The target is a redox-active protein (C_GCAxxG_C_C) from Eubacteriales, or possibly one domain of it.

Target sequence: MKRLAYKYYCEGYGCGQCIIKAADEKYGLNLNSDLLRAAGALGNGCGYGGICTALTSAIMIFGIMFDEITAKSLRITFLEDFNGKYNNFNCCSLSAKFDCGDIIEYAADIADRLIAAELEKNHSSRL

Starting nanobody, numbered sequentially along the chain: QVQLQESGGGLVQAGGSLRLSCTASGRTDSIELMGWFRQAPGKDREFVAAINRKGTRTDNAGSVKGRFTISRDNAKNTVYLQMNSLKPEDTAVYYCAALGPHGDGGPGGYDYWGQGTQVTVSS

Predicted structure:
């Protein structure tokens, strides 16, 4: 997901859209275009510099791919990892200090590792 | 609040080279990416290349990889597209674009656009 997300970022997709497109391509999810449009509307921390949309979009992918209990567990692990590197979740703070391309890639990399590990468990995922 | 000015377009024979320039003015401290897009007559606008704020990372479309090089001079707020081994298929209007941290996404996605410069490659 990491390189795919950066490619989509360079092509002009929004921060959350990059994550959604990268997941869709790698895991063959056949996602509805309405999700991509919705993620575009939520960009830039809902337009107010709130929570980074790359993070919320990754969490939505967990909810699409897995049951709600599993998705919430992955969400916690995902956010703990991201916080360990960046010590912030807010678009306004992150974009002021860091390259948004690097943030998108790191979020995509964590999400990809967690998804891959979950799919390897007993092969019982809801694909 | 960001203005982009392209220059360096023109007519060139196949196999030739051309260098495009894009100078940014206004609130340039908010720019995360600068890039080049192109649009041939009757076709959709397509991504060509992008470079990050620091100039440490670039990305190129597959169709131009190895032939086109994007670079920047941060002191001048200028981005360059060096186009080598030009083909008739490269004939298009080339647009400079800039993406800020608060871009909303969507078709073309970049927040700021230049007016474009024509590149024509004759066979």
């Amino acid at each position: 997901m990491k390189r795919l997300a950066y490619k989509y970022y360079c092509e002009g997709y929004g921060c959350g859209q990059c994550i959604i497109k990268a997941a869709d391509e790698k895991y063959g999810l056949n996602l509805n275009s309405d999700l991509l449009r919705a993620a575009g509307a939520l960009g830039n921390g809902c337009g107010y510099g709130g929570i980074c949309t790359a993070l919320t979009s990754a969490i939505m992918i967990f909810g699409i791919m897995f049951d709600e209990i599993t998705a919430k567990s992955l969400r916690i692990t995902f956010l703990e990892d991201f916080n360990g590197k960046y010590n912030n979740f807010n678009c306004c703070s992150l974009s002021a200090k860091f390259d948004c391309g690097d943030i998108i890639e790191y979020a995509a990399d964590i999400a990809d590792r967690l998804i891959a590990a979950e799919l390897e468990k007993n092969h019982s995922s809801r694909l | 609040q960001v203005q982009l000015q392209e220059s360096g377009g023109g007519l060139v024979q196949a196999g030739g080279s051309l260098r495009l320039s894009c100078t940014a003015s206004g609130r340039t401290d908010s720019i995360e990416l600068m890039g080049w897009f192109r649009q041939a007559p009757g076709k959709d606008r397509e991504f060509v290349a992008a470079i990050n704020r620091k100039g440490t990372r670039t990305d190129n479309a597959g169709s131009v990889k190895g032939r086109f090089t994007i670079s920047r001079d941060n002191a001048k707020n200028t981005v360059y597209l060096q186009m080598n081994s030009l083909k008739p298929e490269d004939t298009a209007v080339y647009y400079c674009a800039a993406l800020g941290p608060h871009g909303d996404g969507g078709p073309g996605g970049y927040d700021y656009w230049g007016q474009g410069t024509q590149v024509t490659v004759s066979s």

All structures and binding outcomes here are predictions from computer-modelled interfaces, not measurements.

## Variant 1

How does the nanobody fare with Glu32 to Ser and Leu33 to Arg in CDR1, plus Gly106 to Phe in CDR3?

Prediction: It ranks far worse than the starting design, which remains the incumbent. Glu32 originally sits near the like-charged target Asp99, Leu33 rests against target Tyr9 and Cys10, and Gly106 grazes target Gly12 and Gln17. The variant has no reliable placement, so its contacts cannot identify the cause.

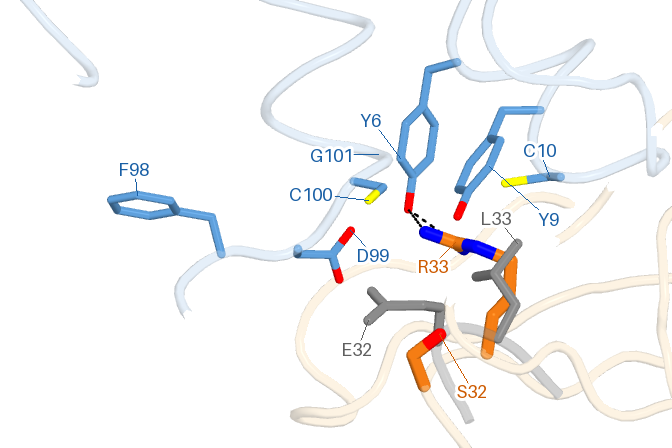
Leu33 to Arg and Glu32 to Ser near target Tyr9, Cys10 and Asp99, with old side chains gray, new ones orange and target residues blue. Only one of the repeated predictions is pictured each time, with dashes for its possible hydrogen bonds; only those that persist from model to model count as bonds in the text.

## Variant 2

What if Glu32 to Ser joins Arg57 to Asn in CDR2 and Gly109 to Ser in CDR3?

Prediction: The variant underperforms the incumbent in silico. Asn57 keeps contact with target Tyr6 but trades arginine's salt bridges to target Asp102 and Glu105 for hydrogen bonds to target Arg3 and Glu105. Losing a positive charge beside two acids is a plausible cost. Ser32 and Ser109 only brush the target.

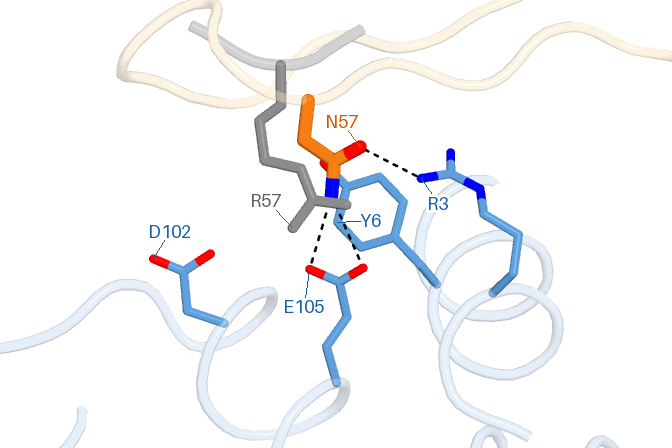
Arg57 to Asn, with target Arg3, Tyr6, Asp102 and Glu105.

## Variant 3

What comes of Leu33 to Phe with His102 to Leu in CDR3?

Prediction: The pair ranks far worse, and no convincing complex emerges. The incumbent's His102 lies against target Asn44 and hydrogen-bonds to it through the backbone. Leucine may suit that polar neighbor poorly, or Phe33 may crowd target Tyr9 and Cys10.

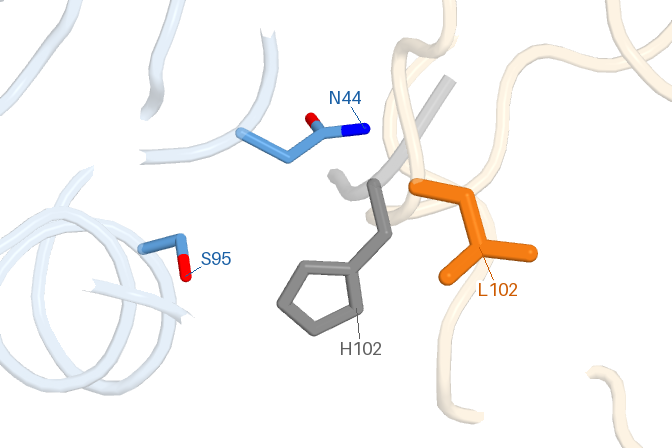
His102 to Leu, overlaid on the earlier design's pose, with target Asn44 and Ser95.

## Variant 4

How do Leu33 to Pro, Arg57 to Tyr and Gly106 to Tyr perform together?

Prediction: They underperform by a wide margin in silico, leaving the binding position uncertain. Tyrosine cannot reproduce Arg57's salt bridges, while proline at 33 and a ring in place of Gly106 could each distort a loop.

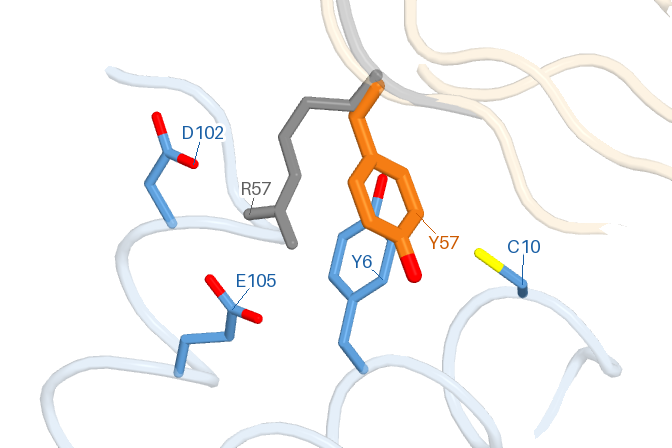
Arg57 to Tyr, overlaid on the earlier design's pose, with target Tyr6, Asp102 and Glu105.

## Variant 5

What happens with Thr56 to Asp in CDR2 and Gly100 to Thr in CDR3?

Prediction: This variant ranks better and becomes the incumbent. Neither position touches the target consistently, before or after, so any effect is presumably indirect, perhaps through loop shape. Elsewhere, the binder's Glu32 gains a hydrogen bond to target Tyr9 and settles against it and target Asp99.

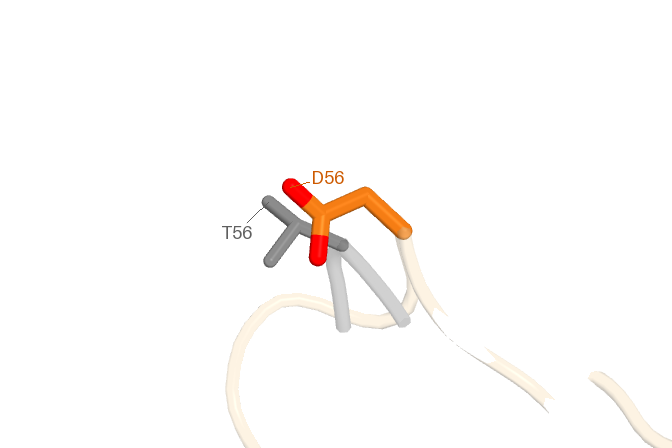
Thr56 to Asp, with no target residue near enough to draw.

## Variant 6

Where does Leu33 to Phe land alongside Arg53 to Tyr in CDR2 and Gly108 to His in CDR3?

Prediction: It lands far below the incumbent, without a dependable pose. Tyr53 cannot keep arginine's salt bridge to target Asp99, and His108 adds bulk where glycine skims target Glu11, Gly12 and Tyr13. Phe33 has now appeared in two steep drops, though never alone.

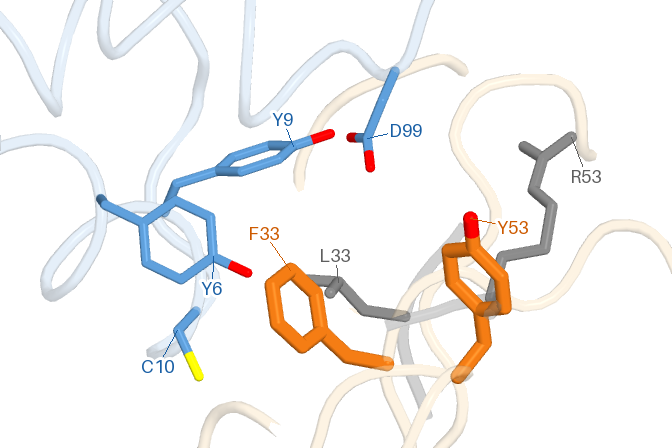
Leu33 to Phe and Arg53 to Tyr, with target Tyr6, Tyr9, Cys10 and Asp99.

## Variant 7

What is the effect of Leu99 to Thr and Tyr110 to Arg, both in CDR3?

Prediction: The ranking is far worse, and the complex cannot be modelled with confidence. In the incumbent, Leu99 leans on target Tyr9, while Tyr110 covers target Cys10 and Gly12 and hydrogen-bonds to the Cys10 backbone. More polar replacements probably suit this largely nonpolar patch less well.

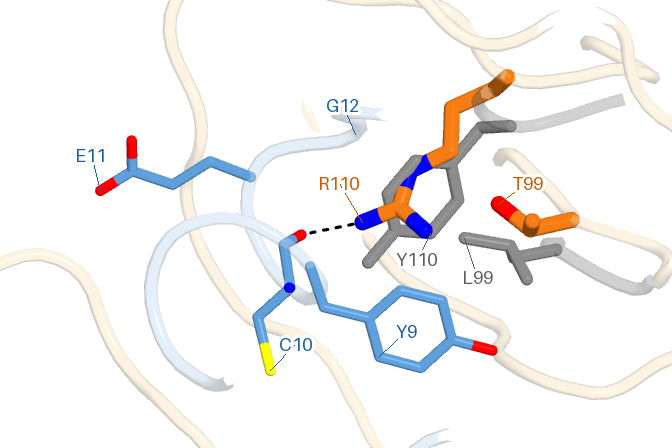
Tyr110 to Arg and Leu99 to Thr, with target Tyr9, Cys10, Glu11 and Gly12.

## Variant 8

How does Glu32 to Leu with Tyr110 to Leu compare?

Prediction: It heavily underperforms in silico, with no settled binding mode. The incumbent's Glu32 hydrogen-bonds to target Tyr9 and the backbone of target Cys100 and Gly101. A leucine side chain can make neither those bonds nor Tyr110's, so both mutations are suspects.

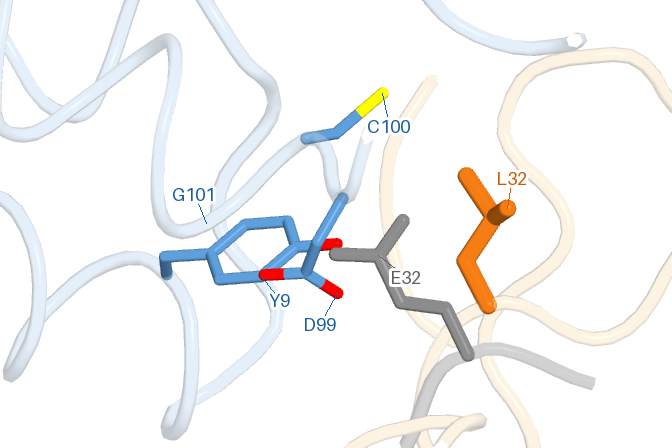
Glu32 to Leu, with target Tyr9, Asp99, Cys100 and Gly101.

## Variant 9

What about Glu32 to Leu with Arg53 to Asn and Tyr110 to Asn?

Prediction: This combination ranks far worse, again without a trustworthy pose. It removes Glu32's hydrogen-bonding group, the charge that pairs Arg53 with target Asp99, and Tyr110's ring. Asparagine is polar but may be too short to stand in for tyrosine.

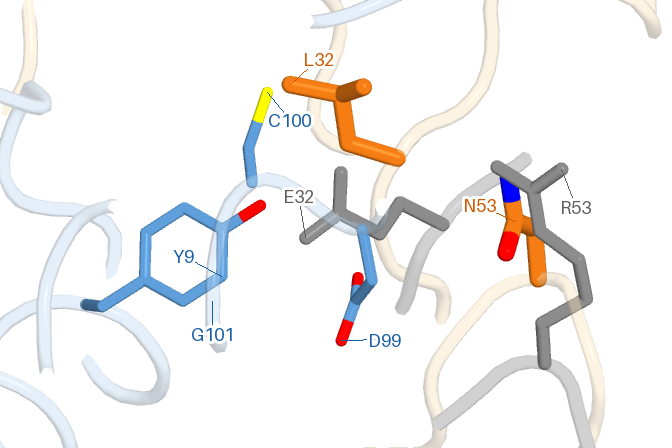
Glu32 to Leu and Arg53 to Asn, with target Tyr9, Asp99, Cys100 and Gly101.

## Variant 10

What follows from Glu32 to Gln together with Asp59 to Tyr in CDR2?

Prediction: The variant outperforms in silico and takes over as incumbent. Gln32 hydrogen-bonds to the backbone of target Ser95 and Cys100 without placing a negative charge beside target Asp99. Tyr59 keeps aspartate's contact with target Cys10 and also reaches target Lys7. Either change could account for the gain, which comes despite several lost contacts, including Arg53's salt bridge and position 32's bond to target Tyr9.

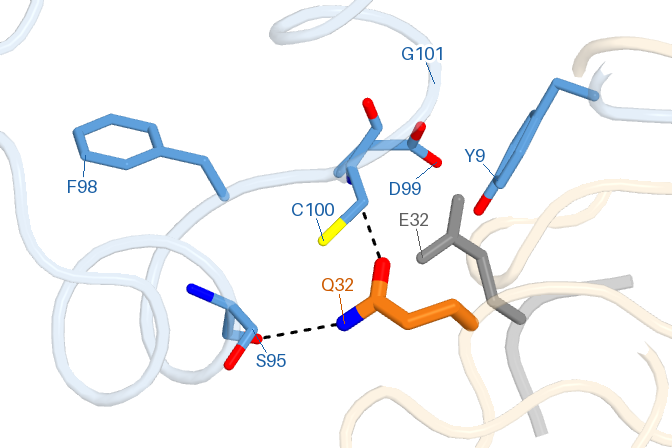
Glu32 to Gln, with target Tyr9, Ser95, Asp99 and Cys100.

## Variant 11

How do Arg57 to Lys and Leu99 to Ile affect the ranking?

Prediction: The variant is about level with the incumbent, which stays. Like arginine, Lys57 lies against target Tyr6 and forms a salt bridge with target Glu105. Ile99 meets target Tyr9 as leucine does. Preserving charge at one site and hydrophobicity at the other seems to maintain the fit.

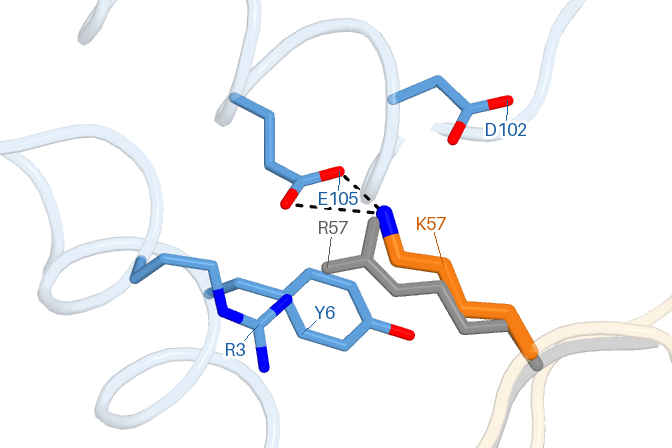
Arg57 to Lys, with target Tyr6, Asp102 and Glu105.

## Variant 12

What results from Gln32 to Trp, Leu33 to Lys and, in CDR2, Asn52 to Phe?

Prediction: The trio ranks far worse and finds no clear placement. Trp32 is unlikely to reproduce glutamine's bonds to the target backbone, and Lys33 brings charge to a nonpolar contact. Phe52 adds a ring where asparagine just reaches target Tyr6 and Asp99. Their effects cannot be separated.

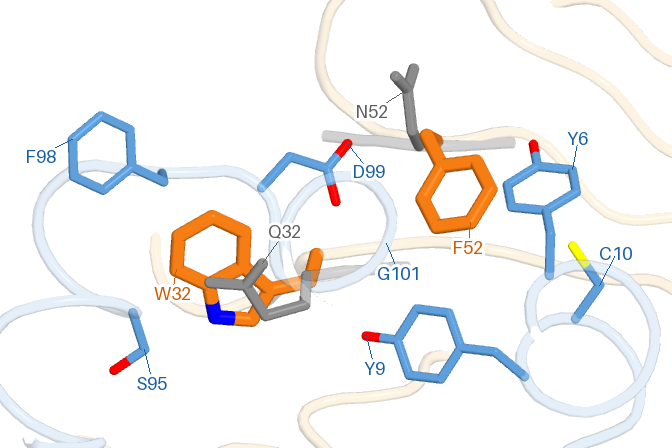
Gln32 to Trp and Asn52 to Phe, with target Tyr6, Tyr9, Ser95 and Asp99.

## Variant 13

How does Ser30 to Asp in CDR1 fare with Leu99 to Phe and Gly105 to Asn in CDR3?

Prediction: The set outperforms the incumbent in silico and replaces it. Leu99 rests only on target Tyr9, whereas Phe99 also reaches target Cys15 and Cys100. Asp30 and Asn105 make no lasting contact, so fuller hydrophobic packing by the ring is the likeliest explanation, though it is not tested alone. The binder's Phe37 also gains contact with target Glu11 and its Gly103 a backbone hydrogen bond to target Asn44, while Leu33 loses touch with target Cys10.

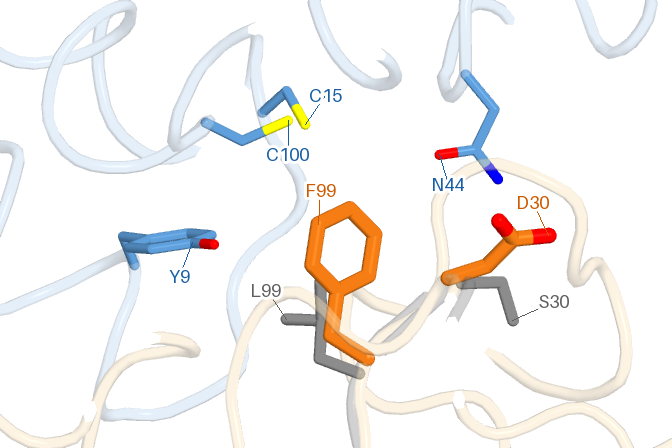
Leu99 to Phe and Ser30 to Asp, with target Tyr9, Cys15, Asn44 and Cys100.

## Variant 14

What do Leu33 to Arg, Phe99 to Gly and Gly108 to Arg do?

Prediction: Together they rank worse. Gly99 gives up all the ring's contacts, probably leaving a gap, and Gly103's bond to target Asn44 disappears. Arg108 only grazes target Gly12. Arg33 stays against target Tyr9 and hydrogen-bonds to its backbone, so arginine here does not necessarily prevent a modelled complex.

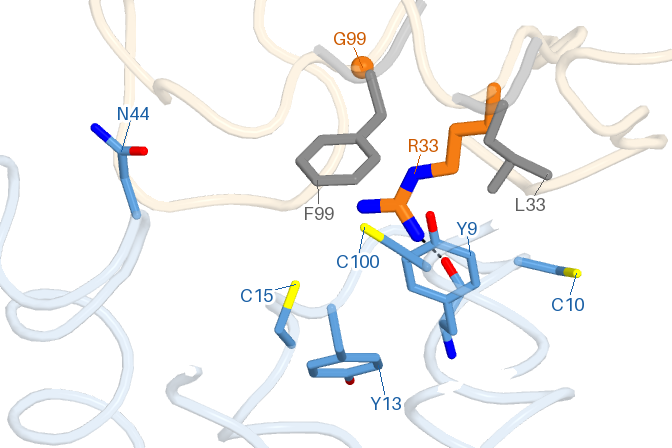
Leu33 to Arg and Phe99 to Gly, with target Tyr9, Cys10, Cys15 and Cys100.

## Variant 15

How does Tyr59 to Asp perform with Gly108 to Arg?

Prediction: It underperforms in silico, and the incumbent stands. Asp59 retains target Cys10 but loses tyrosine's contact with target Lys7. Arg108 skims target Glu11 without forming a salt bridge. The result is consistent with a benefit from Tyr59, although Arg108 could also be responsible.

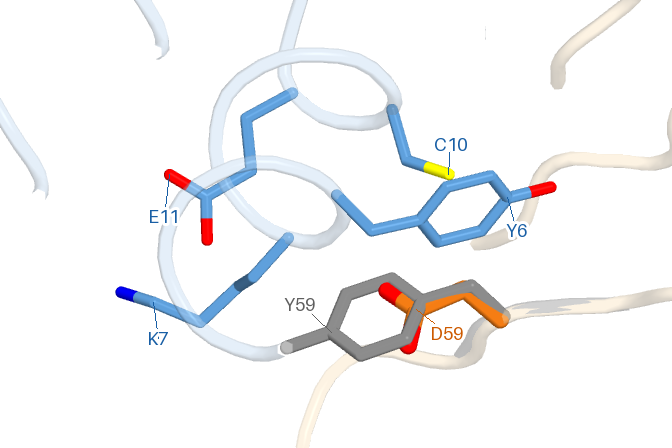
Tyr59 to Asp, with target Tyr6, Lys7, Cys10 and Glu11.

## What the predictions favor

The best design is variant 13, which ranks far better than the start and has a confidently predicted interface. It carries Ser30 to Asp, Glu32 to Gln, Thr56 to Asp, Asp59 to Tyr, Leu99 to Phe, Gly100 to Thr and Gly105 to Asn.

Final sequence: QVQLQESGGGLVQAGGSLRLSCTASGRTDDIQLMGWFRQAPGKDREFVAAINRKGDRTYNAGSVKGRFTISRDNAKNTVYLQMNSLKPEDTAVYYCAAFTPHGDNGPGGYDYWGQGTQVTVSS

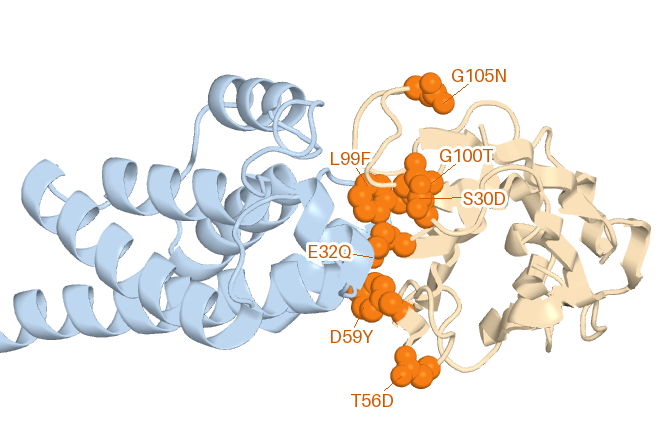
The final complex, with the target pale blue, the binder pale orange and side chains that differ from the start as orange spheres.

The predictions favor hydrophobic and aromatic coverage of the target helix bearing Tyr9 and Cys10. The binder's Leu33 and Phe99 meet target Tyr9, with Phe99 extending to target Cys15 and Cys100. Its Phe47, Ala50, Tyr59 and Tyr110 surround target Cys10, and Tyr110 adds a hydrogen bond to that residue's backbone.

Around this core, they favor a neutral hydrogen-bonding side chain such as glutamine at binder position 32, and arginine or lysine at 57 to pair with target Glu105. CDR3 adds hydrogen bonds from Gly103 and Asp104 to target Asn44, and from the Gly109 backbone to target Gly12. Binder Asp56 and Thr100 accompany a predicted gain without steady contacts of their own.

Changes to avoid include replacing the binder's Leu33 or Tyr110, neutralizing 57, putting a nonpolar residue at 32, shrinking 99, and adding bulk at Gly106 or Gly108. Each appears only in variants that rank worse, but always alongside other mutations, so these cautions remain inferences.